# Changing a minibinder against a deazaflavin-dependent oxidoreductase

The target is a nitroreductase family deazaflavin-dependent oxidoreductase from Ktedonobacterales.

Target sequence: MTTDSLQSTTQANASEKAPAIFTLINRLMIPLLRSPLHGIASHTLVLLSFQGRKTGKTYTFPTGYTQQGNQIEVISSRSWWKNLRGNARVTLWLRGKKRTGEAEVFYGDETVAQALIPLAGRSRQMRKLYEIELDAQGQPEEEGVRRAALATALVRVRLDP

Starting binder sequence: SEEIREAIREALEYLEEKIEKSKKNDKKVIEYFQLAVFTALAFGTDSLSDEAKEILIRMASYVPEDDPRSDAAFELLKAILAAD

Backbone model:
Amino acid sequence: MTTDSLQSTTQANASEKAPAIFTLINRLMIPLLRSPLHGIASHTLVLLSFQGRKTGKTYTFPTGYTQQGNQIEVISSRSWWKNLRGNARVTLWLRGKKRTGEAEVFYGDETVAQALIPLAGRSRQMRKLYEIELDAQGQPEEEGVRRAALATALVRVRLDP
Amino acid sequence: SEEIREAIREALEYLEEKIEKSKKNDKKVIEYFQLAVFTALAFGTDSLSDEAKEILIRMASYVPEDDPRSDAAFELLKAILAAD
């Protein structure tokens, strides 16, 4: 059941079905991210865990992140961020260590657009995923970034000491 | 190695073909996409050519946007693409 909640937005109580392969994938990733052999994955992935606001159930899933100081940032076009509104408490398994913090969510606004710029500038494949082109100066085009931001959330977690 | 990269690319092309044949069945589309992402992660991002990453992005376009069954795979895909 814990791996089924790793679908992050699949309600464990609401007609949710975790196909066997789906459960297997989630079950393999959690032990890998907690193991001392996860070196490559741990520098690009964090396990993020939180309670659903309506269901009370715990959702845990891997996601890409960046870190600056005590802040972890996650950018996602998926809808799970809605559970984190109101400065929700979250748990993270970050590079093999359990951490806790408070999540702040930005959605569809200039804050998200600003966060997308370095991501799109760094990776051609991310630009393709978000449908962002480069301008003549090689920078992410403003209209594409603005369009992507309208459907994107930035989750910023301030880690506890 | 180049042999591993080619094998991964071929496996992803096979899964892409399965998605295209199943595009009216959201459950199967999501399952094939999940398997593709897991395959890519199992061998590490260093074994993943640019062409293989583009296949994953195309496969993602078939996945229903708001179906929570695919959220973990989408997050993993983003991590794969950002690892460069």

All structures and shifts in binding described here come from computation, not experiment.

## Design 1: F74Y

Q: What does adding a hydroxyl to Phe74, in binder helix 4, do?

A: F74Y is predicted to strengthen binding and enters the parent sequence. Either ring rests against target Arg78. The binder shifts and its Lys78 stops packing against target Leu129, so the contacts leave the gain unexplained.

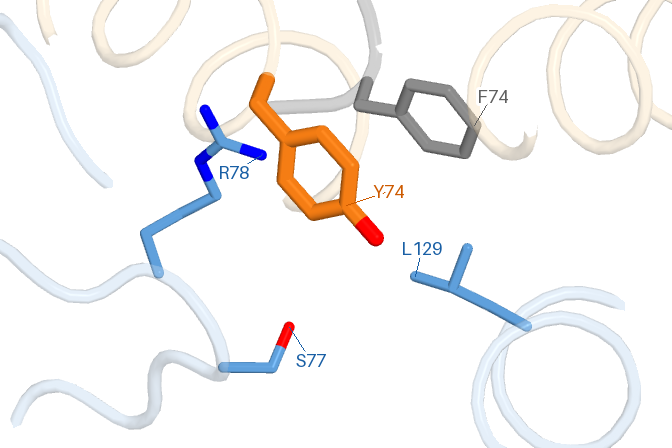
F74Y with target Ser77, Arg78 and Leu129, showing the old side chain in gray, the new in orange and target residues in blue. Only one of the repeated predictions is pictured each time, with dashes for its possible hydrogen bonds; some don't hold up in repeat predictions, and the text doesn't count them.

## Design 2: I57S and E75S

Q: How do serines fare in binder helices 3 and 4?

A: With I57S and E75S, predicted affinity is far lower, and the binder cannot be placed reliably. Ile57 lay against target Gln125, Lys128 and Leu129, while Glu75 hydrogen-bonded to target Thr63, Ser76 and Trp80. Serine is probably too short for either role.

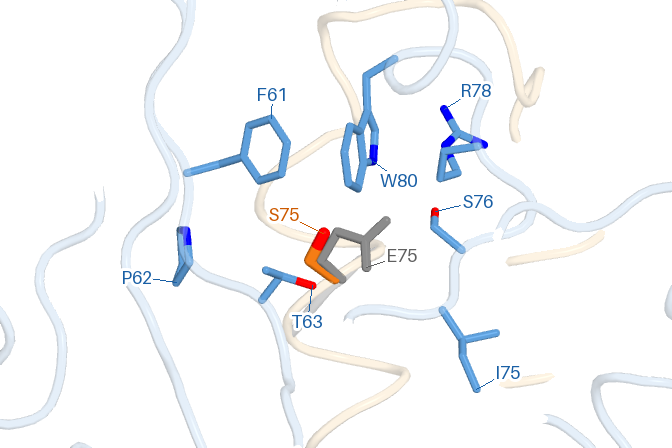
E75S, overlaid on the parent's pose, with target Phe61, Thr63, Ser76 and Trp80.

## Design 3: V63I and Y74P

Q: What follows from isoleucine in a binder loop and proline in helix 4?

A: V63I and Y74P are predicted to weaken binding greatly, leaving no dependable bound structure. Val63 only grazed target Arg78, whereas Tyr74 packed against it. Proline removes that ring and may distort the helix, though its effect is not isolated.

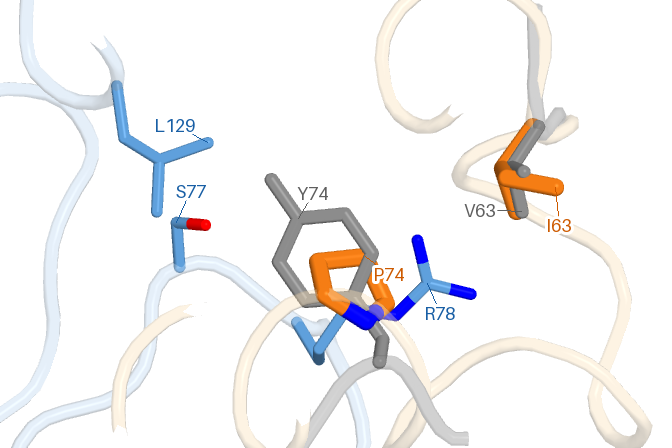
Y74P and V63I, overlaid on the parent's pose, with target Ser77, Arg78 and Leu129.

## Design 4: D50Q

Q: What if Asp50, in binder helix 3, becomes a neutral amide?

A: Predicted affinity is lower with D50Q. Aspartate only brushed target Arg124 and Gln125, while glutamine hydrogen-bonds to Gln125. However, the binder moves, and its Tyr14 and Leu15 leave target Phe22, which may outweigh the new bond.

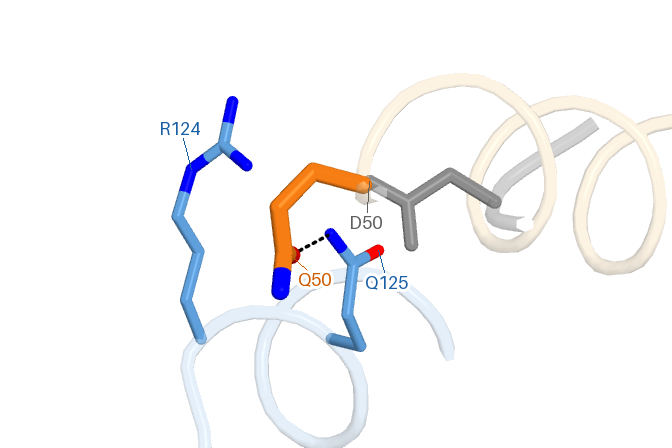
D50Q with target Arg124 and Gln125.

## Design 5: L35Q and V63A

Q: What comes of a polar residue in binder helix 2 and a smaller one in the loop?

A: L35Q and V63A are predicted to strengthen binding greatly, and both join the parent sequence. Leu35 lay against target Phe22, whereas Gln35 has no consistent partner. Where Val63 grazed target Arg78, Ala63 hydrogen-bonds to it through the backbone.

As the binder shifts, its Glu65 gains a salt bridge to target Arg78 and hydrogen bonds to target Ser79, although some contacts elsewhere lapse. A better-seated loop is a plausible cause, but neither change is tested alone.

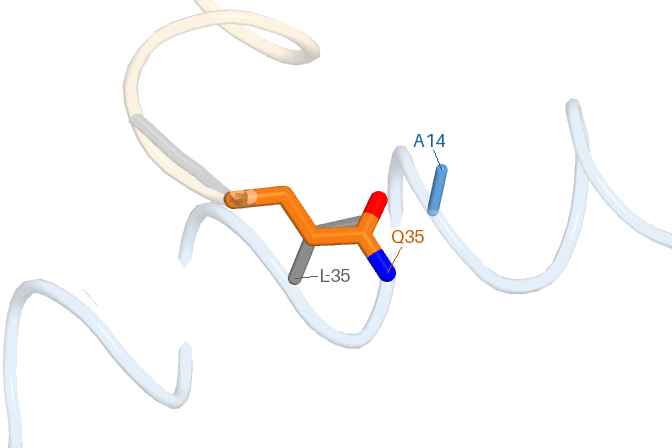
L35Q with target Ala14, the old binder overlaid on the new pose.

## Design 6: K28F and D71S

Q: How does replacing charged residues in binder helices 2 and 4 play out?

A: K28F with D71S gives much lower predicted affinity. Neither residue at position 28 engages the target steadily. Asp71 formed a salt bridge with target Arg78 and touched Trp80; serine merely rests against Arg78. Binder Glu65 also loses its bridge, suggesting that charge pairing around this arginine matters.

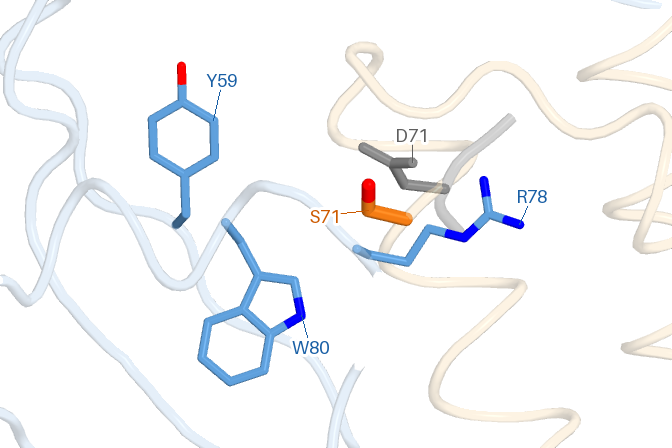
D71S with target Tyr59, Arg78 and Trp80.

## Design 7: F38K and A63P

Q: What happens with lysine in binder helix 2 and proline in the loop?

A: F38K and A63P are predicted to weaken binding sharply. Unlike Phe38, Lys38 reaches target Asn26 and Met29. But Pro63 loses alanine's backbone bond to target Arg78, and binder Pro64 and Glu65 lose their bonds to it too. The disturbed loop probably costs more than lysine adds.

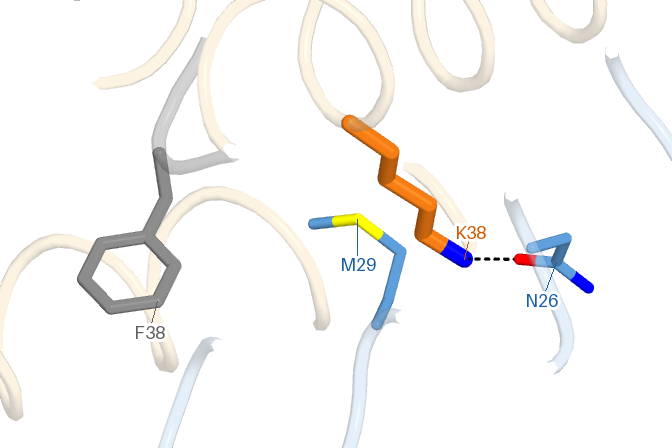
F38K with target Asn26 and Met29, the old binder overlaid on the new pose.

## Design 8: F38L and A63L

Q: What about leucine at both of those binder positions?

A: Predicted affinity is far lower with F38L and A63L. Leu38, like phenylalanine, finds no lasting partner. Leu63 gives up the backbone bond to target Arg78, and binder Glu65 loses its bonds to target Arg78 and Ser79. The loop may have little room for extra bulk.

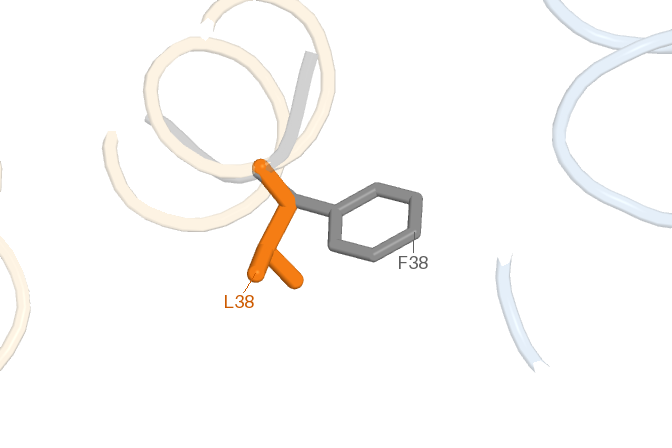
F38L, the old binder overlaid on the new pose, with no target residue near enough to draw.

## Design 9: D84R

Q: What does reversing the charge of the binder's C-terminal residue do?

A: D84R is predicted to weaken binding. A glancing contact with target Gln125 gives way to one with target Arg122, and the pose shifts. Repulsion between the arginines is possible, but such faint contacts explain little.

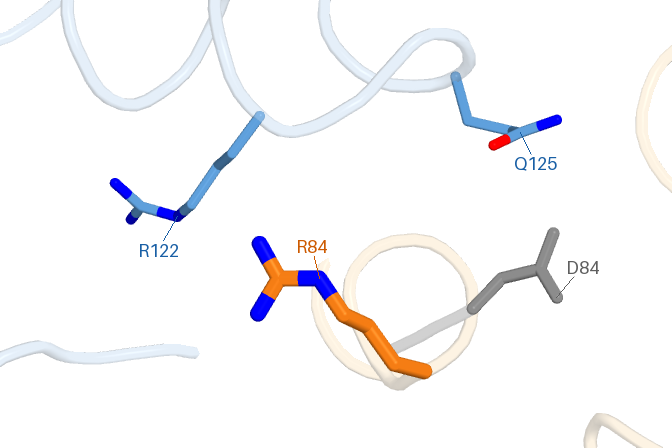
D84R with target Arg122 and Gln125.

## Design 10: D50A

Q: What if Asp50, in binder helix 3, is trimmed to alanine?

A: D50A lowers predicted affinity. In the current parent sequence, Asp50 forms a salt bridge with target Arg124, while alanine holds no stable contact. Losing the charge pair is the likely cost, consistent with glutamine also faring worse here.

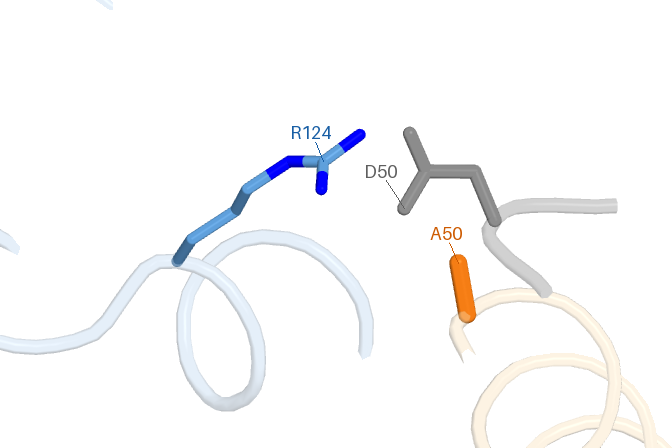
D50A with target Arg124.

## Design 11: L41I and K78M

Q: How do isoleucine in binder helix 2 and methionine in helix 4 fare?

A: Together, L41I and K78M are predicted to weaken binding greatly. Ile41 gains a contact with target Met29 that leucine lacked. Met78 keeps lysine's packing against target Leu129, but loses Met126 and the hydrogen bond to the Ile75 backbone. Binder Glu75 also loses its bond to target Thr63. Either change could be responsible.

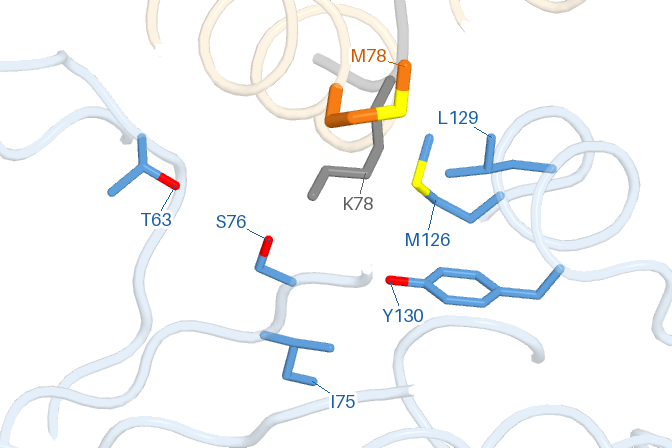
K78M with target Thr63, Ile75, Met126 and Leu129.

## Design 12: L81K

Q: What does a positive charge do near the end of binder helix 4?

A: L81K makes predicted affinity much lower, and no trustworthy pose emerges. Leu81 rested against target Gln125. The same target helix carries Arg124 and Lys128, so lysine may both sacrifice nonpolar packing and meet repulsion.

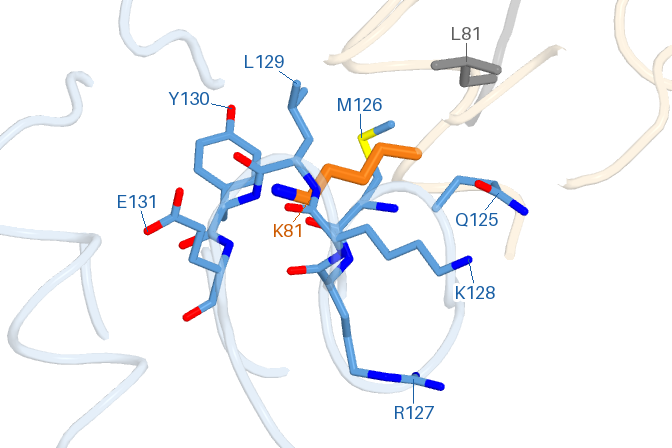
L81K, overlaid on the parent's pose, with target Gln125, Met126, Lys128 and Leu129.

## Design 13: F38R and E54D

Q: What results from arginine in binder helix 2 and a shorter acid in helix 3?

A: Predicted affinity is higher with F38R and E54D, and both pass into the parent sequence. Arg38 hydrogen-bonds to target Asn26, where phenylalanine had no regular partner, and Asp54 keeps glutamate's salt bridge to target Lys128. The new bond may help provided the loop stays seated, though the changes' separate effects are unknown.

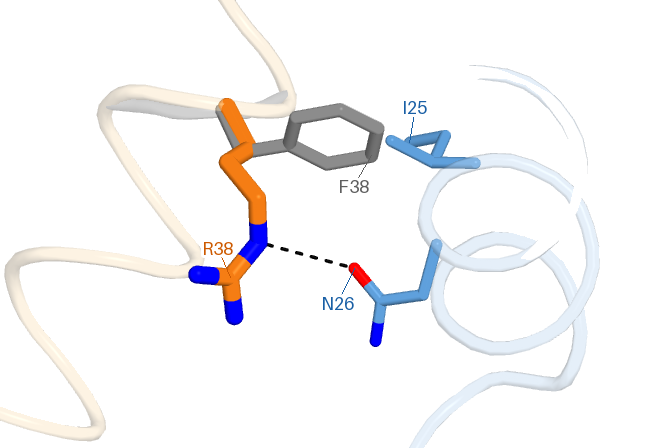
F38R with target Ile25 and Asn26, the old binder overlaid on the new pose.

## Design 14: P68I and A82D

Q: What happens when both ends of binder helix 4 change?

A: P68I and A82D are predicted to weaken binding severely. Ile68 touches target Tyr59 as proline did. Asp82 keeps alanine's contact with target Met126 and adds a salt bridge to Arg122. Yet the binder moves and its Glu65 loses its hydrogen bonds to target Ser79, again suggesting an unsettled loop.

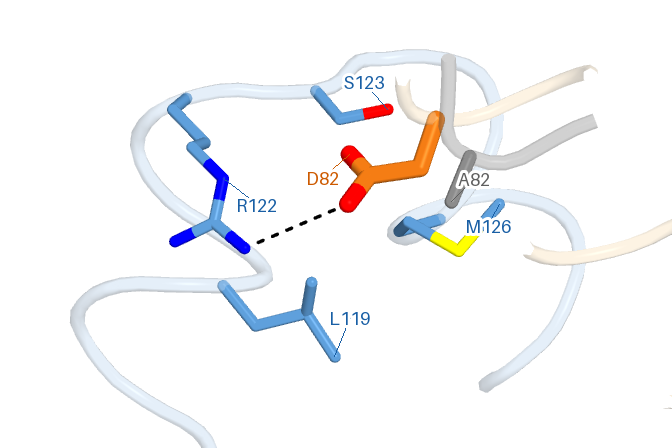
A82D with target Leu119, Arg122, Ser123 and Met126.

## Design 15: A79N and L81A

Q: What if one side chain in binder helix 4 grows while another shrinks?

A: With A79N and L81A, predicted affinity is far lower. Asn79 keeps alanine's contact with target Leu45 and adds Gly64, while Ala81 still touches target Gln125. A polar amide may suit Leu45 poorly, and alanine offers less packing surface than leucine, so either could contribute.

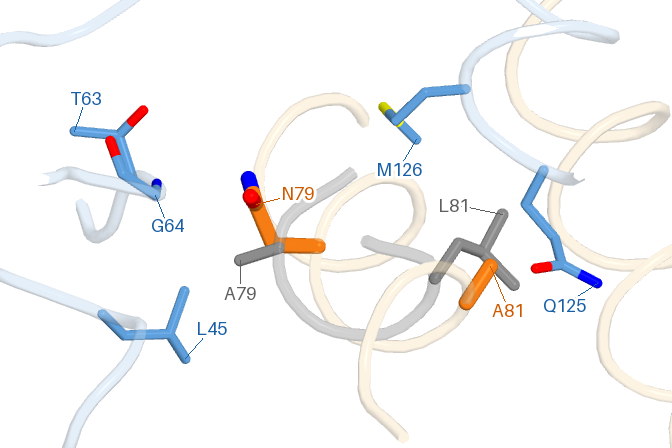
A79N and L81A with target Leu45, Gly64 and Gln125.

## Design 16: K78A

Q: What does shortening Lys78, in binder helix 4, do by itself?

A: K78A leaves predicted affinity about the same and is not kept. The hydrogen bond to the target's Ile75 backbone disappears, and packing against Met126 and Leu129 fades. Binder Tyr74 now meets target Leu129, perhaps compensating. Losing that bond is thus unlikely to explain design 11 alone.

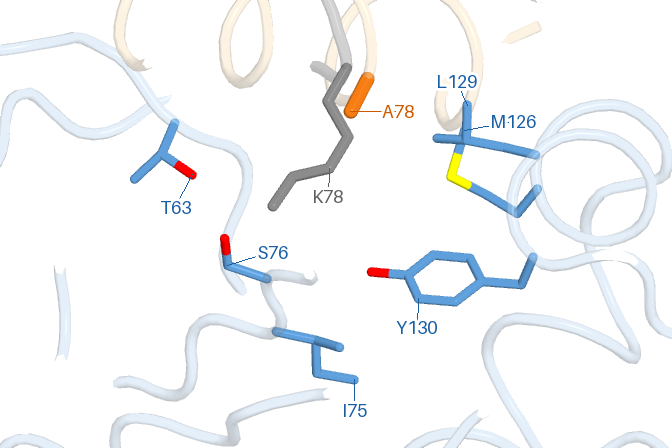
K78A with target Ile75, Met126 and Leu129.

## Design 17: A82D

Q: How does aspartate at binder position 82, in helix 4, fare alone?

A: Predicted binding is essentially unchanged by A82D, and the parent sequence stands. Contact with target Met126 persists, and the added salt bridge to target Arg122 brings no clear benefit. This points to P68I, alone or in combination, as the liability in design 14.

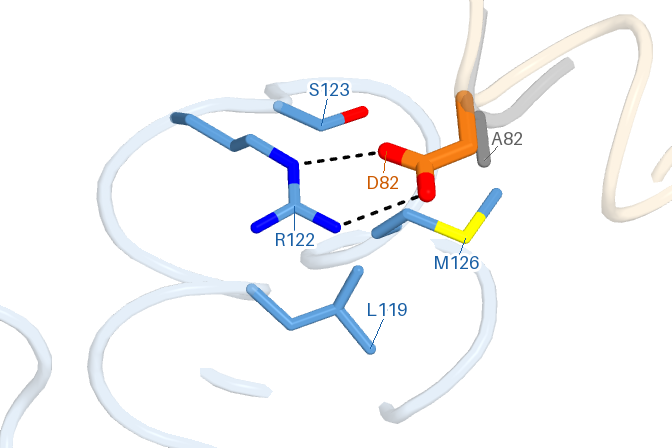
A82D with target Leu119, Arg122, Ser123 and Met126.

## The resulting design: L35Q, F38R, E54D, V63A and F74Y

Design 13 is the best overall, with a confidently modelled interface and far higher predicted affinity than the start.

Final sequence: SEEIREAIREALEYLEEKIEKSKKNDKKVIEYFQQAVRTALAFGTDSLSDEAKDILIRMASYAPEDDPRSDAAYELLKAILAAD

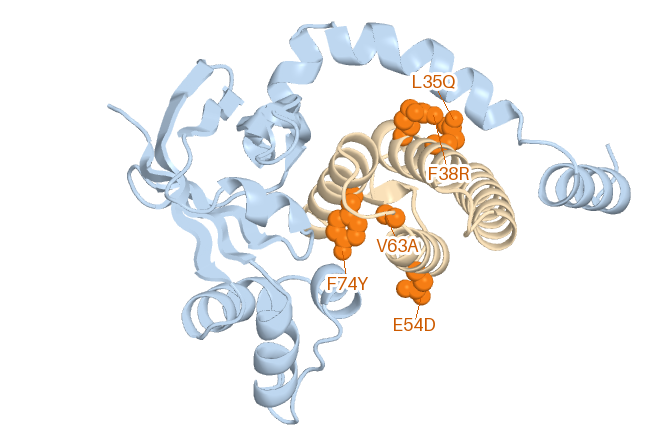
The whole final complex, with the target pale blue, the binder pale orange and side chains that differ from the start as orange spheres.

## What this target wants from a binder

The predictions favor a binder loop seated against target Arg78 and Ser79, with small Ala63, acidic Glu65 and Asp71, and Pro68 at the start of helix 4. Further along that binder helix, they favor aromatic Tyr74 against target Arg78, Glu75 hydrogen-bonding to target Thr63, Ser76 and Trp80, and nonpolar residues at binder positions 79 and 81.

Elsewhere, the favored design pairs binder acids at 50 and 54 with target Arg124 and Lys128, and polar Gln35 and Arg38 with target Asn26. Binder Tyr14 and Leu15 cover target Phe22. Single changes support Asp50, Tyr74 and Leu81; the other preferences rest on paired changes or modelled contacts.

The predictions argue against bulk or proline at binder position 63, proline at 74, removing the acids at 50, 71 or 75, and positive charge at 81 or 84. They also disfavor gaining a contact at the expense of the loop's hold on target Arg78 and Ser79.